Side-chain swaps in a minibinder against a septum formation-related protein

The starting design is a 94-residue minibinder that rests its third and fourth helices, and the loop between them, against a septum formation-related domain-containing protein from Acidimicrobiia. All structures and binding effects described here are predictions, not measurements.

Target sequence, possibly one domain of the protein: MKFAVVALCALLGITGCTTDRSASFGDQSVRDSSGRITSGGKVGVLRLMPGDCFILGADEIEVVDGVPCEDDHNAEVFSIFELASTDWPGSRAVAQVAEKGCVDRFRGATGHAFDPVHVAITGYAPSEQSWGDDRKVLCVVTTHDLGSVRGRVTK

Starting binder: MKKEEIEKIKEKLKVIMNSEGVELKSPESLKLKRLVVLKYISENFPPEIAEKFKKGIEKYFEFRILIFKKFGFSGMSKEQVNGFLEYLFEKILN

The two are predicted to dock like this:
């Protein structure tokens, strides 16, 4: 993980950070009472929830375009889970456990068997830097070629 | 092309794509594996078919490189690599 986490409320004094609960890029989508996106907007990766549909772009890692699942998208979050609180096991080990954990959760989250001929699963693994504070894996299903689909695979 | 020859090529691609060397530890390693796969395709398919496979393979590796750069993931399970290749063969040769 190469992005710098900007400390909340630390830069340029404390005034800029306190307005982030307004319409910051943290989650600029509009959601209904169930939490589903009804109007698209920029969403920080840490704000994504199971059932969120989004567009993977060419150059953004921390912020994605969250969209209603009825609109064109190439990615969907289907599960989030936490890895065991241990010493950092290495980036390869974390990536492998994250992928397996996501594959194992696909049927439970969607009601459908995982079919690797038709879709791909990526587990967003925690970084070594975040390991002490955040060991969550974000499970994402995508098209093989980032081509657009409509509809959601989660219930 | 004969069905048996197509299956031989598919199985060889599975071996190449699933090889474990150092190529899955950096974006440069993924680019090297991409070149090896593209070369194999050029050598084993007629040009018209090879160009269709090259396009699909290039998209696959660009996505893998993007995912690695954006999320720090490396490698993909054998199950998923084989699934992609089955997808690609069905899409191009059906």
């Amino acid at each position: 993980m190469k992005f710098a986490v900007v400390a909340l409320c630390a830069l340029l004094g404390i005034t800029g950070c306190t307005t982030d609960r307004s319409a910051s890029f943290g989650d600029q989508s509009v959601r209904d009472s169930s939490g589903r996106i009804t109007s698209g907007g920029k969403v920080g990766v840490l704000r994504l929830m199971p059932g969120d549909c989004f567009i993977l772009g060419a150059d953004e890692i921390e912020v994605v375009d969250g969209v209603p699942c009825e609109d064109d998208h190439n990615a969907e979050v289907f599960s989030i889970f936490e890895l065991a609180s241990t010493d950092w096991p290495g980036s390869r080990a974390v990536a492998q456990v994250a992928e397996k954990g996501c594959v194992d959760r696909f049927r439970g989250a969607t009601g459908h068997a995982f079919d690797p001929v038709h879709v791909a699963i990526t587990g967003y693994a925690p970084s070594e830097q975040s390991w002490g504070d955040d060991r969550k894996v974000l499970c994402v299903v995508t098209t093989h070629d980032l081509g657009s689909v409509r509809g959601r695979v989660t219930k | 092309m004969k069905k048996e020859e197509i299956e031989k090529i598919k199985e060889k691609l599975k071996v190449i794509m699933n090889s474990e060397g150092v190529e899955l530890k950096s974006p440069e390693s993924l680019k090297l594996k991409r070149l090896v796969v593209l070369k194999y395709i050029s050598e084993n398919f007629p040009p018209e078919i090879a160009e269709k496979f090259k396009k699909g393979i290039e998209k696959y590796f660009e996505f893998r490189i993007l995912i690695f750069k954006k999320f720090g993931f490396s490698g993909m399970s054998k199950e998923q690599v084989n699934g992609f290749l089955e997808y690609l063969f069905e899409k191009i040769l059906n």

On binder helix 3, Phe63 lies against target Leu56 and Leu146, Leu66 against target Ala58, and Lys70 against target Ile61. In the loop, Phe71 meets target Tyr124 and Ser77 hydrogen-bonds to target Glu99. On helix 4, Gln80 bonds to that glutamate and the target Ile121 backbone, while Glu79, Phe84, Glu86 and Tyr87 cover target Pro116, Val117 and His144.

Lys70Glu + Tyr87Arg is predicted to impair binding. Glu70 still touches target Ile61 but brings a negative charge near target Glu62. Arg87 stays on target Val117 and His144, without an aromatic ring. Either change could be responsible.

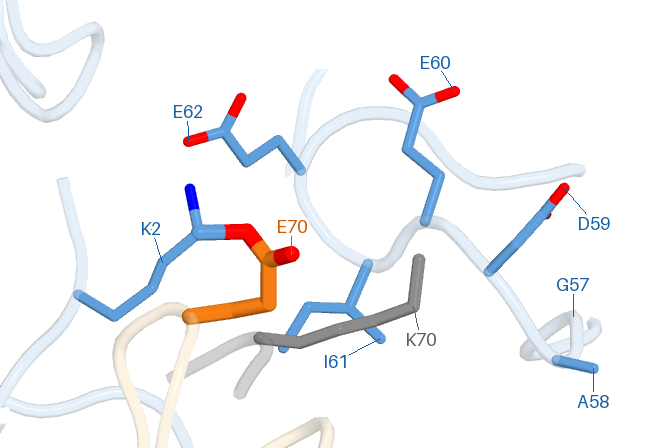
Lys70Glu, with the old side chain gray, the new one orange, and target residues including Ile61 and Glu62 blue. Each close-up shows one of several predicted models, with close polar atoms joined by dashes; the text goes by what most predictions agree on, which may be fewer bonds.

Leu24Ile + Glu79Ile + Tyr87Thr comes out behind the starting design in the prediction. Ile24, in a loop, only grazes target Arg92, and Ile79 keeps the contact with target Pro116. Thr87 bonds to the target Val117 backbone, which may not repay the lost ring packing.

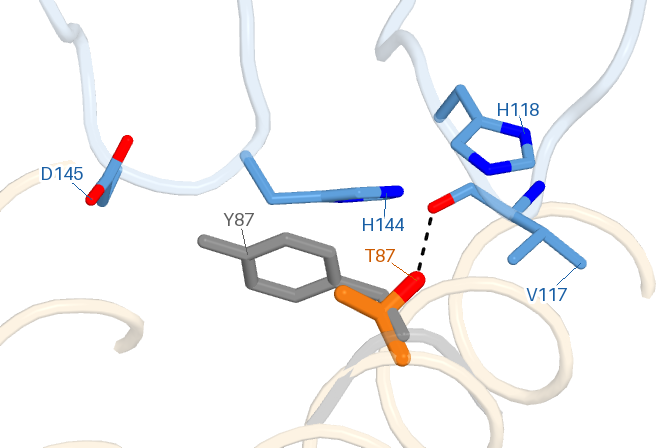
Tyr87Thr beside target Val117 and His144.

Lys70Glu + Gly83Ser is expected to hurt badly, and the binder cannot be placed reliably. Gly83 on helix 4 originally sits close to target Pro116, Val117 and His144, so even serine may be too large, although the charge reversal could contribute.

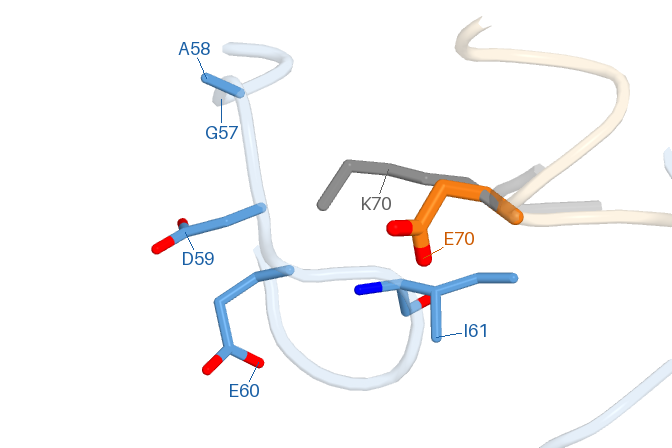
Lys70Glu near target Asp59, Glu60 and Ile61, with the variant laid onto the earlier pose.

Leu66Glu + Phe73Leu + Glu79Ile leaves predicted binding about level. Loop residue Phe73 has no consistent partner, whereas Leu73 settles against target Ala98, Glu99, Thr122, Gly123 and Ala125. Glu66 loosens the contact with target Ala58, so gains and losses may cancel.

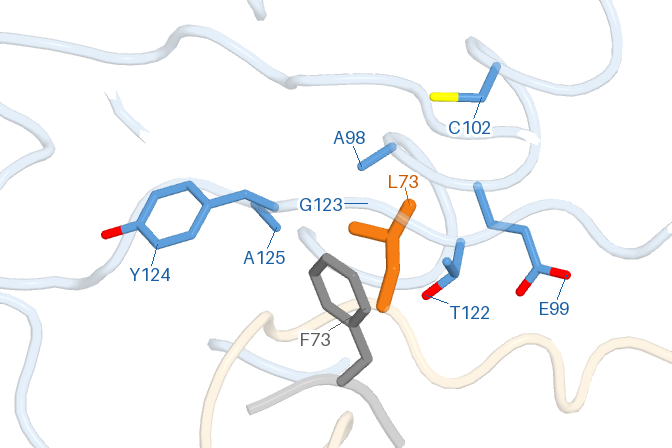
Phe73Leu among target Ala98, Glu99 and Thr122.

Glu79Ser + Gly83Asp + Glu90Lys is predicted to impair binding severely, with no dependable placement to inspect. All three positions originally face the target loop carrying Pro116 and Val117. Crowding a charged aspartate into the glycine's space is one plausible cause.

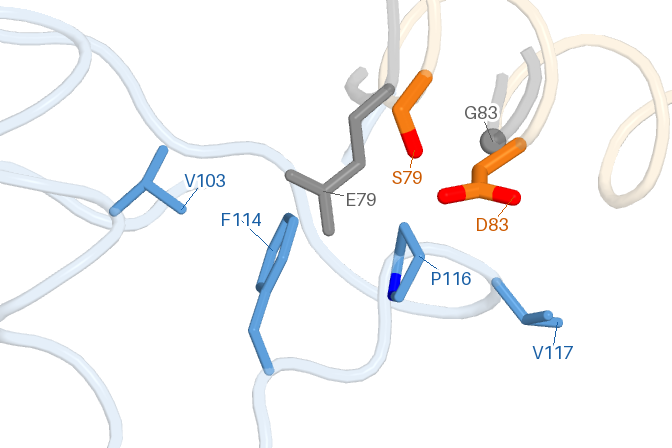
Gly83Asp and Glu79Ser near target Phe114, Pro116 and Val117.

Leu66Lys + Phe71Tyr + Tyr87Ser falls behind in the prediction. Lys66 gains a salt bridge to target Asp59 and a bond to the target Ala58 backbone, Tyr71 stays on target Tyr124, and Ser87 bonds to the target Val117 backbone. Such polar contacts compete with water and may be worth less than the ring at binder position 87.

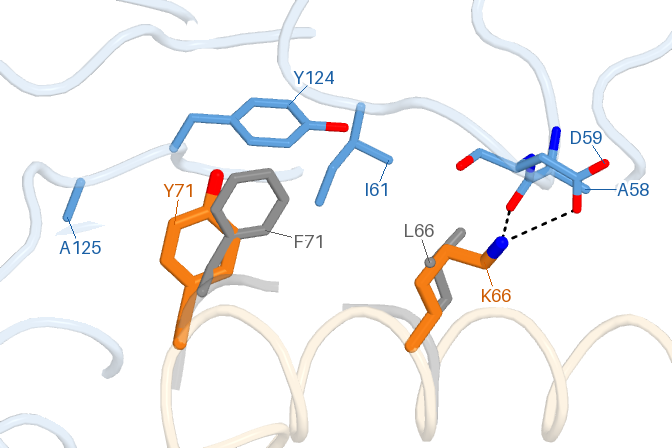
Phe71Tyr and Leu66Lys near target Tyr124, Ala58 and Asp59, with the old binder laid onto the new pose.

Ile67Asn + Met76Tyr makes little predicted difference. Two marginal contacts give way to hydrogen bonds, from Asn67 on helix 3 to target Tyr124 and from loop residue Tyr76 to target Thr122. The cost of shedding water may offset them.

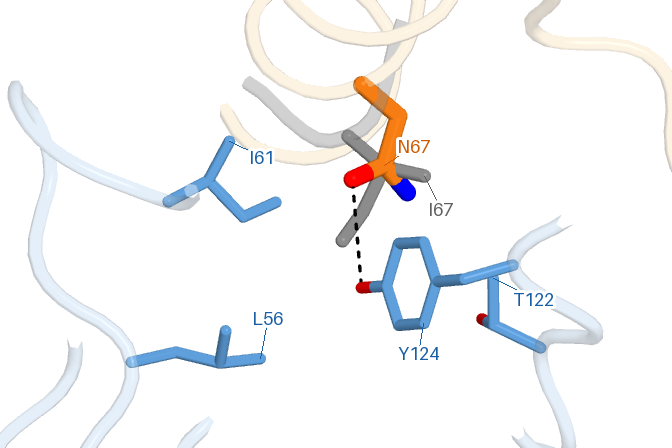
Ile67Asn beside target Thr122 and Tyr124.

Phe73Lys + Gln80Glu is expected to hurt greatly, and no trustworthy arrangement emerges. Glutamate lacks the amide with which Gln80 donates hydrogen bonds, and it would face the negative target Glu99. Lys73 may share the blame.

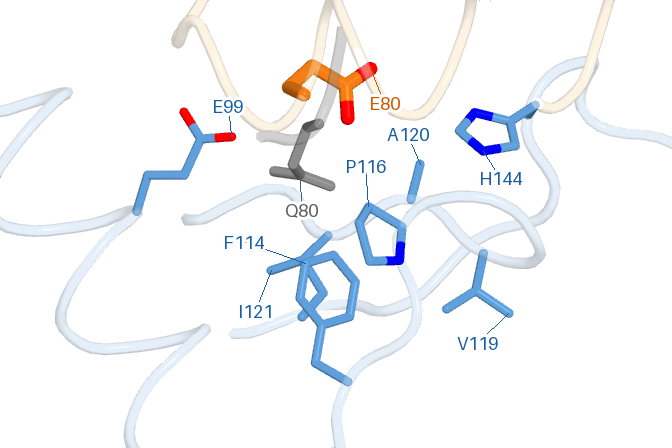
Gln80Glu with target Glu99, Phe114 and Ile121.

With Phe63His + Leu66Ile + Phe73Tyr, the prediction hardly moves. His63 keeps target Leu56 but loses Leu146, Ile66 stays on target Ala58, and Tyr73 reaches target Ser91, Arg92 and Ala95, perhaps making up the loss.

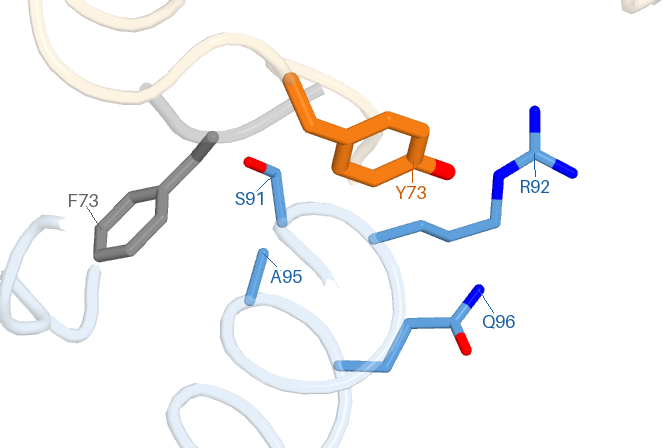
Phe73Tyr near target Ser91, Arg92 and Ala95, with the old binder laid onto the new pose.

Phe71Trp + Gln80Phe comes out roughly even in the prediction. The binder shifts, and Trp71 spreads over a hydrophobic patch including target Val45, Phe54, Leu56 and Val140. Phe80 lies against target Val103, Phe114 and Ile121 but gives up the glutamine's hydrogen bonds, which may cancel the extra packing.

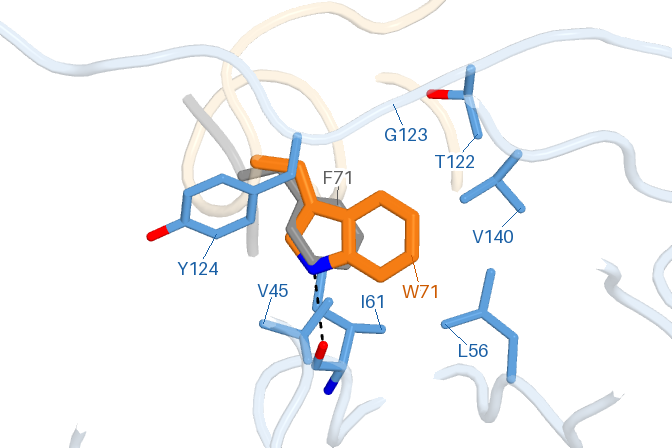
Phe71Trp among target Val45, Leu56, Tyr124 and Val140.

Tyr60Phe + Ile67Val + Gln80Glu is predicted to impair binding. The two helix 3 positions have little or no target contact before or after. Glu80 loses its hydrogen bonds and sits near target Glu99, the binder shifts, and Ser77 lets go of that same glutamate. Repulsion is a likely cause. The starting design remains the best design so far.

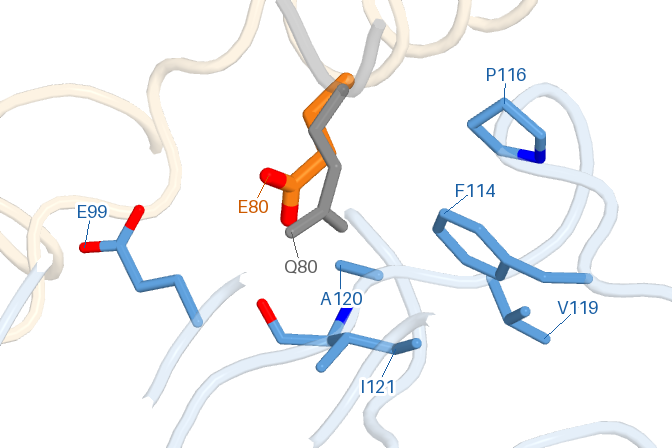
Gln80Glu near target Glu99 and Phe114.

Lys25Glu + Met76Leu + Tyr87Trp is predicted to improve binding. Trp87 keeps target Val117 and His144 and extends to Asp145, as suits a larger ring. The Leu76 backbone bonds to target Glu99, which methionine only brushed. Loop position 25 has no steady partner either way, though the nearby binder Glu23 backbone now bonds to target Arg92. No swap can be credited alone, and all three carry forward as the best design so far.

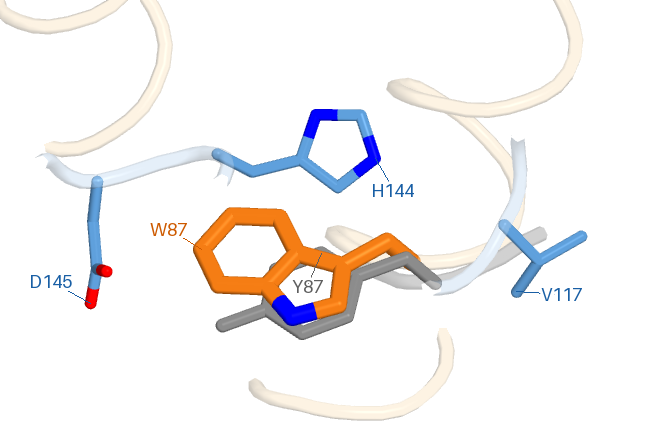
Tyr87Trp against target Val117, His144 and Asp145.

Adding Gly75Tyr + Val81Ile is expected to help further. Where the loop glycine only skimmed the surface, Tyr75 rests on target Ala120 and His144 and hydrogen-bonds to the histidine. Binder Leu76 also settles onto target Ala95, Gln96 and Glu99, while Phe71 leaves target Tyr124. Position 81 on helix 4 makes no lasting contact but could act indirectly. Both swaps are kept.

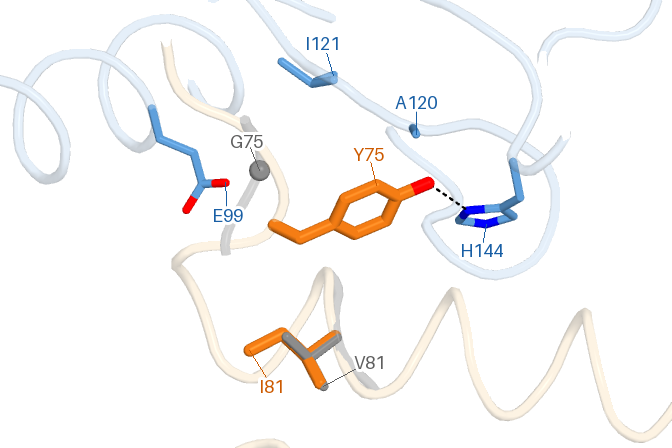
Gly75Tyr and Val81Ile with target Ala120 and His144.

Glu79Lys + Phe84Tyr comes out behind this new design in the prediction. Lys79 keeps target Pro116 but loses Phe114, and Tyr84 stays on target His144. The binder shifts, and its Phe73 loses the contacts it has by now formed with target Cys102 and Thr122, so the cost may be spread across the interface.

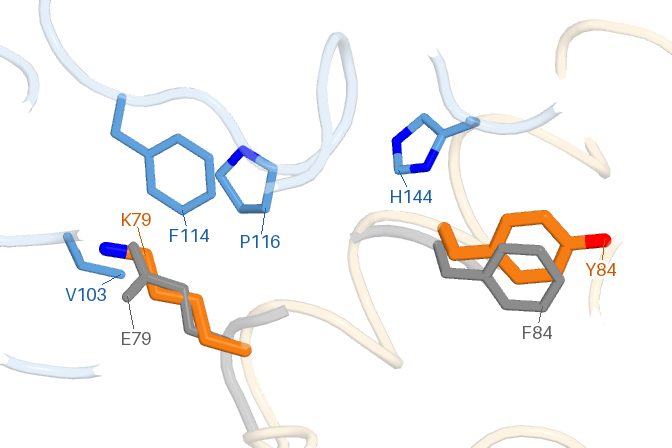
Glu79Lys and Phe84Tyr near target Phe114, Pro116 and His144.

Glu25Pro + Phe63Lys is predicted to be about neutral. Lys63 trades target Leu56 and Thr122 for hydrogen bonds to target Thr142 and the Thr143 backbone, while keeping Leu146. These may balance losses at target Arg92, which in the best design so far touches binder Glu25 and pairs with binder Glu20.

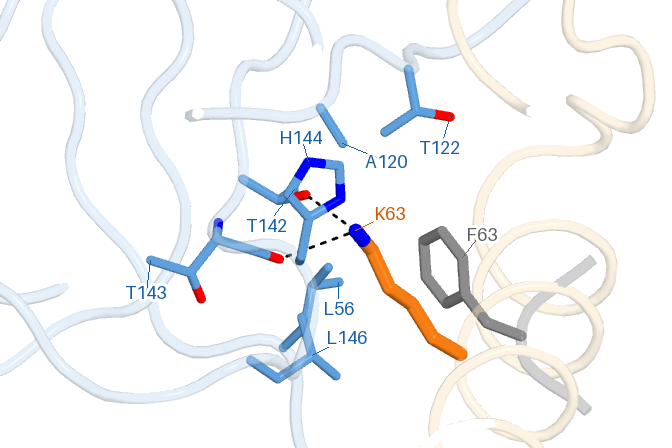
Phe63Lys among target Leu56, Thr142, Thr143 and Leu146.

Phe63Thr + Leu76Arg + Gly83Phe comes out far behind in the prediction, with no reliable binding position. It replaces two hydrophobic contact residues and puts a ring where only glycine may fit, so several causes are possible.

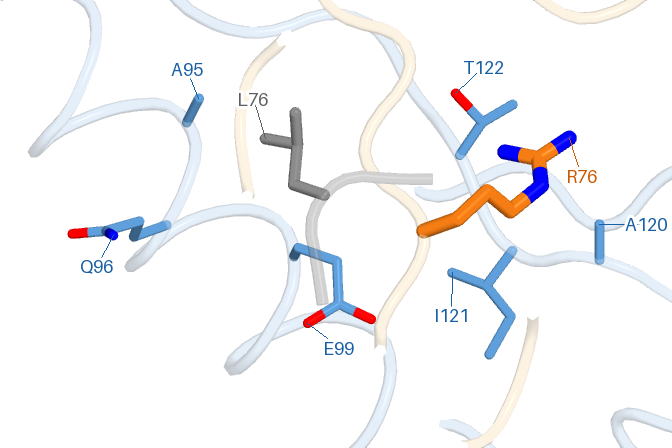
Leu76Arg near target Ala95, Gln96 and Glu99.

The best design overall carries Lys25Glu + Gly75Tyr + Met76Leu + Val81Ile + Tyr87Trp. It is predicted to bind better than the start, and its interface is modelled with confidence.

Final binder: MKKEEIEKIKEKLKVIMNSEGVELESPESLKLKRLVVLKYISENFPPEIAEKFKKGIEKYFEFRILIFKKFGFSYLSKEQINGFLEWLFEKILN

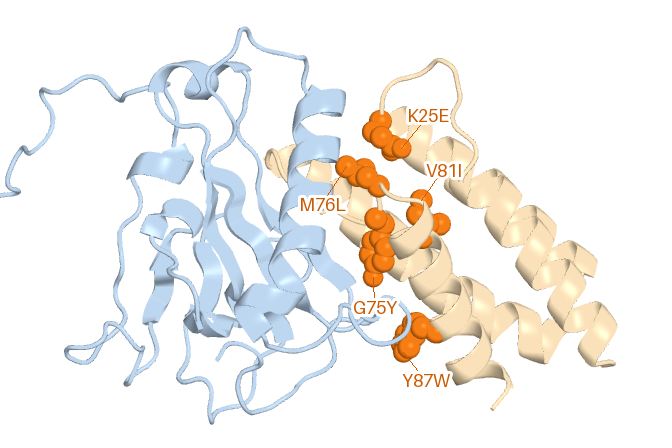
The final complex, with the target pale blue, the binder pale orange and the changed side chains as orange spheres.

For this target, the predictions favor a large aromatic residue at binder position 87 over target Val117 and His144, with Phe84 alongside. They also favor a well-packed binder loop: Phe73 between the target's Glu99 helix and Thr122 strand, Tyr75 against target Ala120 and His144, and Leu76 on that helix. Binder Ser77 and Gln80 supply neutral hydrogen-bond donors to target Glu99, although one variant with Phe80 holds level. Binder Phe63 and Leu66 add hydrophobic contact but appear more tolerant, and Lys70 and Glu20 complement target Glu62 and Arg92.

The predictions disfavor glutamate at binder positions 70 and 80, near target acids, as well as losing the ring at 87 or replacing Gly83. Since every variant combines swaps, these preferences are inferred from patterns. Extra hydrogen bonds alone are a poor guide, as several variants gain them with no predicted benefit.